Interviewer: The target is an RNA-binding S4 domain-containing protein from Actinomycetes: MAHPGTEPVDVPIRDTAIRLGQFLKLSGLIDSGADAKAVIANGLVTVNGEVENRRGRQLQPADVVMFAGRGARVAAG

The starting design is an antibody Fv: VH: EVQLEESGPELVKPGASVKISCKASGYDFPDEAMNWLRQKPGQGLEWIGWVFPKYDYYNEKFKDKATLTADTSSSIVYMHLSSLTSDDNAVYFCTRTEEEPTFAYWGEGTLLTVSS VL: DILMTQTPLSLPVSLGDQASISCRSSQSLLHSNGKAYLEWYLQKPGQSPTLLIYKLSNRLSGVPDRFSGSGSGTDFTLKISRVEAEDLGVYYCFQIDDSLYTFGAGTKLEVK

How does it sit on the target?

Designer: All structures and binding effects here are computed, not measured. With each chain numbered sequentially, VH W50, F52 and Y55 in CDR-H2 cover a hydrophobic patch that includes target I30, V39, L44 and F67. VH K54 forms a salt bridge with target D35, and VH E99 lies against target N53. VL H31 and S32 meet target E50.

Interviewer: What does the first trial, VH F52A, do?

Designer: It is computed to be strongly unfavorable. The phenylalanine rests on A38 and V39 in a target helix, and with alanine no reliable binding arrangement emerges. A methyl group is probably too small to cover that surface. The starting design remains the template, meaning the best design so far.

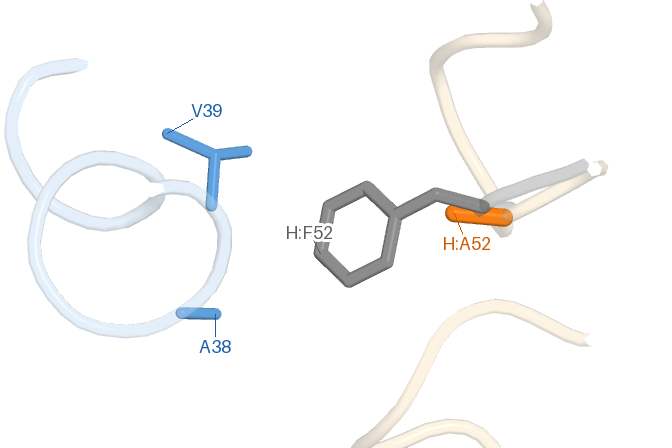
VH F52A overlaid on the template's pose near target A38 and V39, with the old side chain gray, the new one orange and target residues blue. Throughout, dashed lines are the polar contacts of just the one model drawn; the text goes by what most predictions agree on, which may be fewer bonds.

Interviewer: And VL S32D, in CDR-L1?

Designer: It is computed to be neutral, so serine stays. Serine hydrogen-bonds to target E50, including through its backbone, while aspartate makes no lasting contact. Those bonds apparently contribute little.

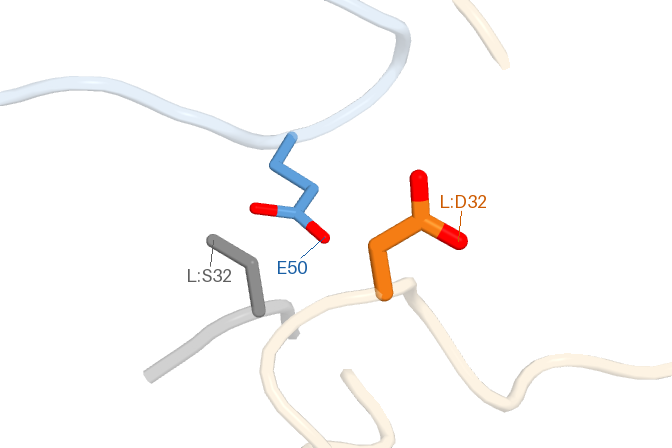
VL S32D beside target E50.

Interviewer: How does VH Y57A fare?

Designer: It matches the template in silico and is not adopted. This CDR-H2 tyrosine covers target A68 and G69, whereas alanine reaches only A68. Elsewhere, VH E60 meets target P4 and VL D98 gains a backbone hydrogen bond with target G49, while VH E99 leaves target N53. These changes may offset one another.

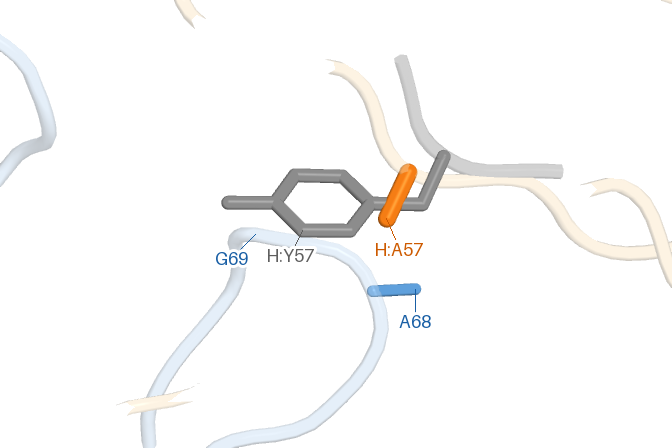
VH Y57A with target A68 and G69.

Interviewer: What about VL D98T, in CDR-L3?

Designer: That swap is expected to help, and it enters the template. Aspartate only grazes target T46 and G49, and threonine has no persistent contact, so the contacts don't explain the gain. Removing a negative charge near target E50 is one possibility.

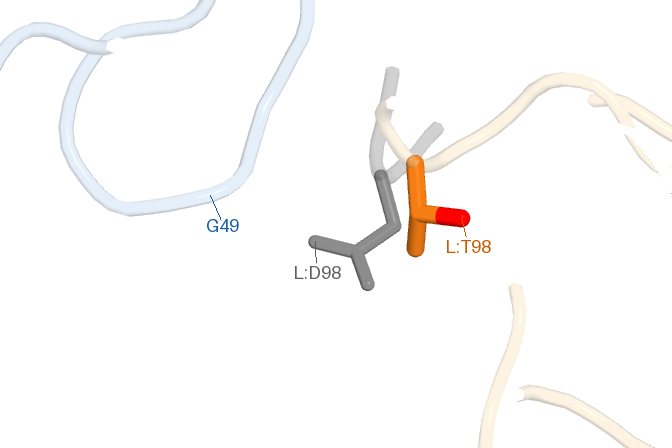
VL D98T near target G49.

Interviewer: What happens with VH Y55I?

Designer: It underperforms badly in silico and is dropped. Tyrosine nestles against target I30, D35 and F67, and hydrogen-bonds to target D35 and the backbone of target D31. With isoleucine, the complex cannot be placed with confidence. The site seems to need more than hydrophobicity, probably a flat ring with a polar tip.

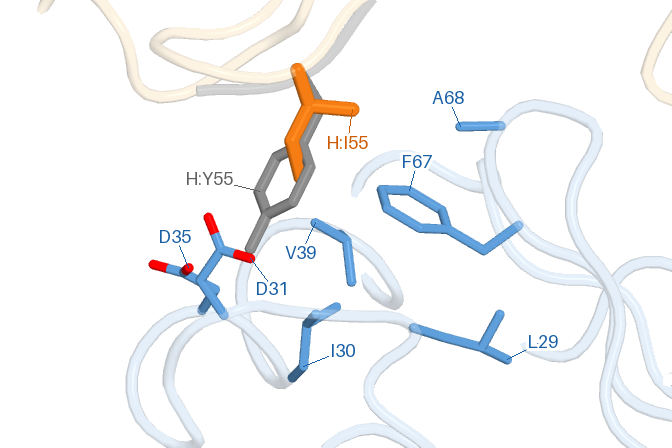
VH Y55I overlaid on the template's pose, among target I30, D31, D35 and F67.

Interviewer: And VH Y57N?

Designer: This is expected to hurt, so tyrosine stays. Asparagine keeps contact with target A68 but loses G69. Alanine loses the same contact without penalty, though on an earlier template, so that loss alone doesn't explain the result.

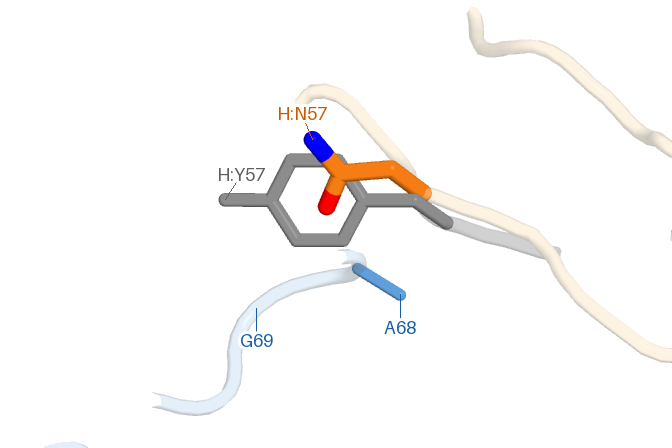
VH Y57N beside target A68 and G69.

Interviewer: What does VL D97Y do?

Designer: It outperforms the template by a wide margin in silico and is carried forward. The CDR-L3 aspartate only skims target G49 and V51. Tyrosine lies against target E50 and hydrogen-bonds to it, while its backbone bonds with that of target V51. VL Y37 also settles onto V51, although VH E99 loses a hydrogen bond to target N53. The gain plausibly comes from engaging this strand while removing an acid near the target's glutamate.

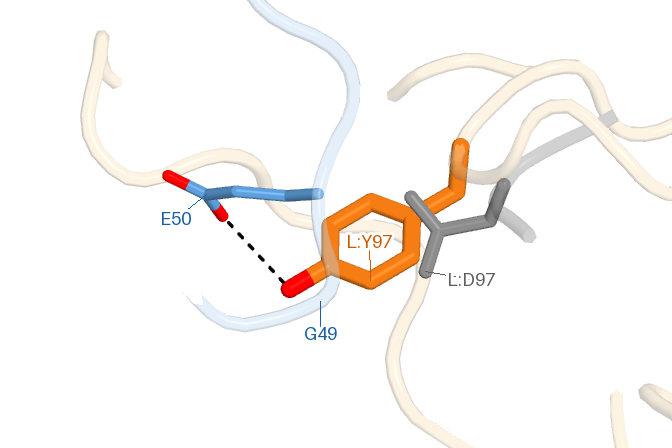
VL D97Y with target G49 and E50.

Interviewer: How about VH K54R?

Designer: It is expected to make no real difference, and lysine is retained. Both side chains form a salt bridge with target D35, so either positive group appears to serve.

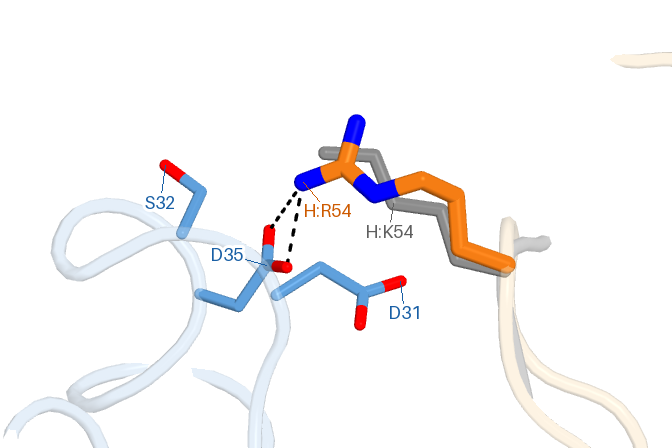
VH K54R near target D31, S32 and D35.

Interviewer: What comes of VL H31S?

Designer: It is expected to hurt greatly and is discarded. Histidine leans on target E50 and hydrogen-bonds to the backbone of target V51, while serine scarcely reaches E50. VL Y37 also loses target V51, and VH E99 moves from target N53 to A41. Serine is probably too short to hold CDR-L1 against the strand.

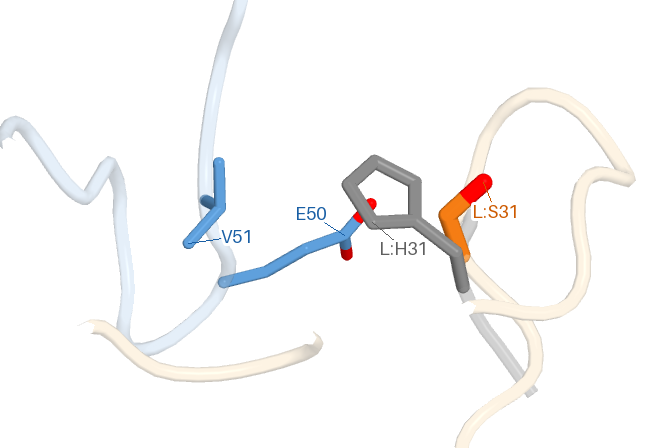
VL H31S beside target E50 and V51.

Interviewer: And VL Y37L, in the same loop?

Designer: The swap is computed to be unfavorable, so the template stands. Tyrosine presses against target V51, which leucine only brushes. The ring's reach and broad face likely suit that valine better.

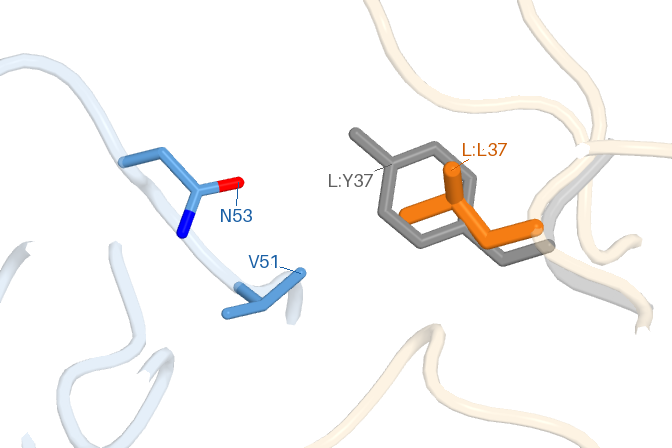
VL Y37L with target V51 and N53.

Interviewer: How does VH E99Y, in CDR-H3, turn out?

Designer: In silico it is level with the template and is not kept. Glutamate touches target N53, and tyrosine adds target G43 and V51. However, VH A33 loses target L44 and VL Y37 loses target V51, so the larger side chain may simply trade some contacts for others.

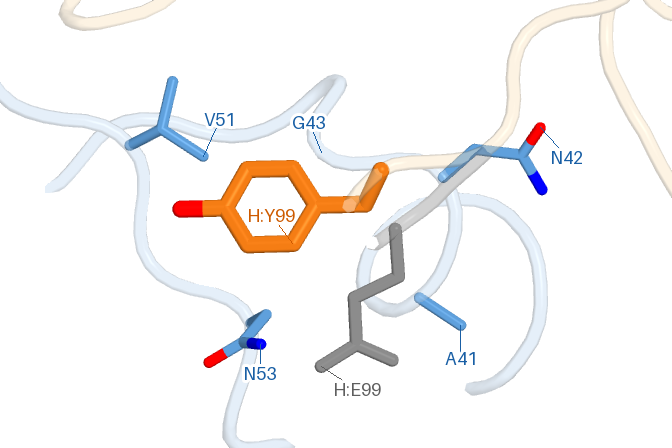
VH E99Y among target G43, V51 and N53.

Interviewer: What about VH W50H?

Designer: It is computed to be highly unfavorable, and tryptophan stays. Tryptophan spans target L44, F67 and A68, but histidine retains only L44. The binder shifts, separating VH A33 from target L44, VH Y55 from target I30, and VH Y57 from target A68. The large nonpolar ring seems to seat its neighbors as well as itself.

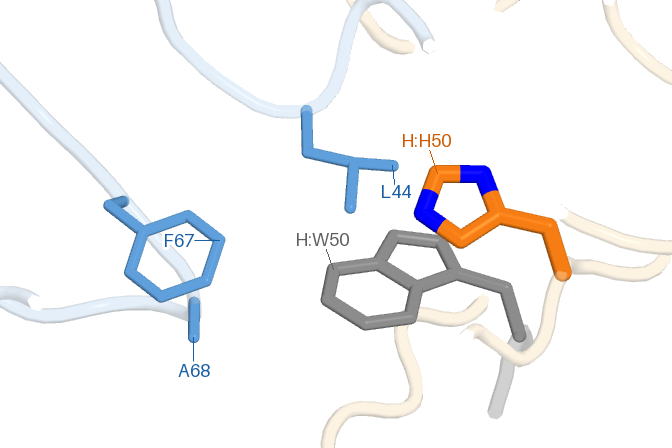
VH W50H with target L44, F67 and A68.

Interviewer: What happens with VH F52L?

Designer: Leucine outperforms phenylalanine in silico and joins the template. It gives up the ring's packing against target A38 and V39 for light contact with target V39, N42 and L44. Meanwhile VH A33 moves from target L44 to N42, and VH K54 adds packing against target D35. Given the alanine result, leucine may preserve enough hydrophobic bulk while letting nearby residues settle.

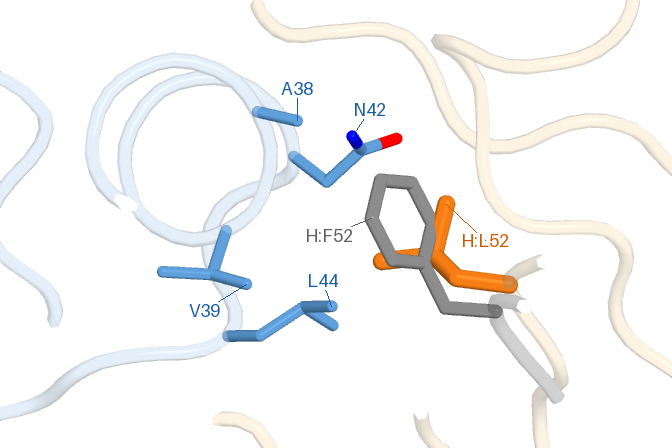
VH F52L among target A38, V39, N42 and L44.

Interviewer: And VH Y57N on this template?

Designer: Here it is computed to be neutral, and it is not adopted. Asparagine again holds target A68 without G69, and VH A33 loses its packing against target N42. The contacts don't show why the earlier penalty disappears, but the swap's effect seems to depend on the surrounding design.

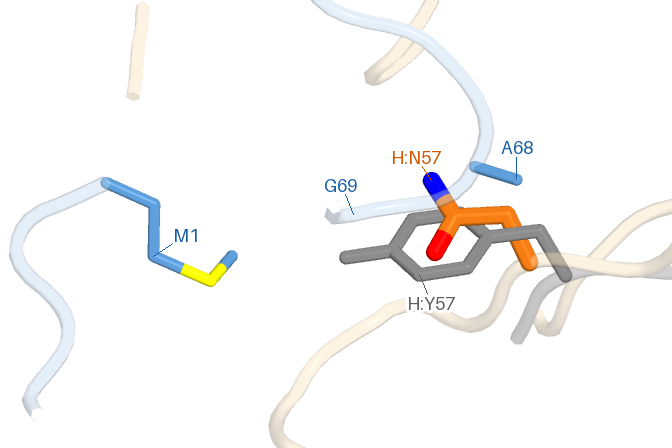
VH Y57N with target M1, A68 and G69.

Interviewer: What does VH E99D do?

Designer: It is expected neither to help nor to hurt, so glutamate remains. The shorter aspartate lets go of target N53 and finds no stable partner, which suggests that this contact matters little.

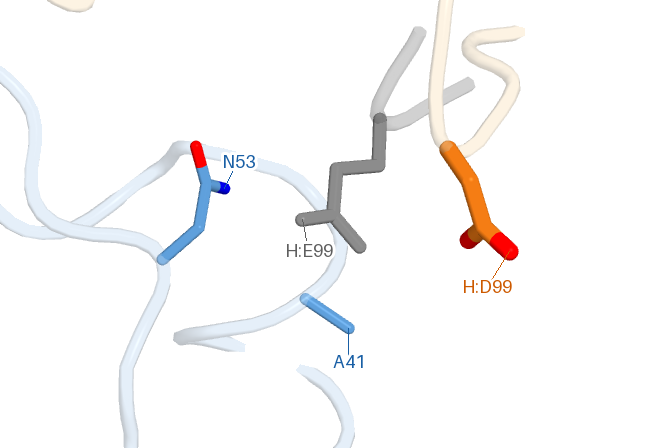
VH E99D near target A41 and N53.

Interviewer: Which design is best overall?

Designer: The one carrying VH F52L and VL D97Y/D98T. It far outperforms the starting design in silico, and its interface is predicted with confidence. Its sequence is: VH: EVQLEESGPELVKPGASVKISCKASGYDFPDEAMNWLRQKPGQGLEWIGWVLPKYDYYNEKFKDKATLTADTSSSIVYMHLSSLTSDDNAVYFCTRTEEEPTFAYWGEGTLLTVSS VL: DILMTQTPLSLPVSLGDQASISCRSSQSLLHSNGKAYLEWYLQKPGQSPTLLIYKLSNRLSGVPDRFSGSGSGTDFTLKISRVEAEDLGVYYCFQIYTSLYTFGAGTKLEVK

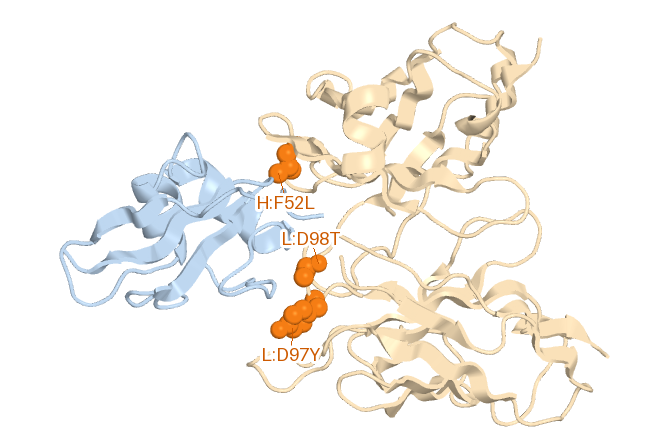
The whole final complex, with the target pale blue, the binder pale orange and side chains that differ from the start as orange spheres.

Interviewer: What does this target want from a binder?

Designer: The predictions favor large aromatics on the hydrophobic patch: tryptophan at VH 50 across target L44, F67 and A68, and tyrosine at VH 55, which also hydrogen-bonds to target D31 and D35. Beside them, VH 52 does best with a medium-sized hydrophobe, leucine, and either lysine or arginine at VH 54 pairs with target D35.

Along the target's E50 and V51, they favor rings that pack and hydrogen-bond, namely histidine at VL 31 and tyrosine at VL 97, supported by tyrosine at VL 37. Threonine is preferred at VL 98.

They argue against aspartate at VL 97 or 98, against cutting VH 52 down to alanine, and against smaller replacements for VH W50, VH Y55, VL H31 or VL Y37. VL 32 and VH 99 tolerate the swaps tried, as VH 57 mostly does, and gaining or losing a contact at those positions says little about predicted binding.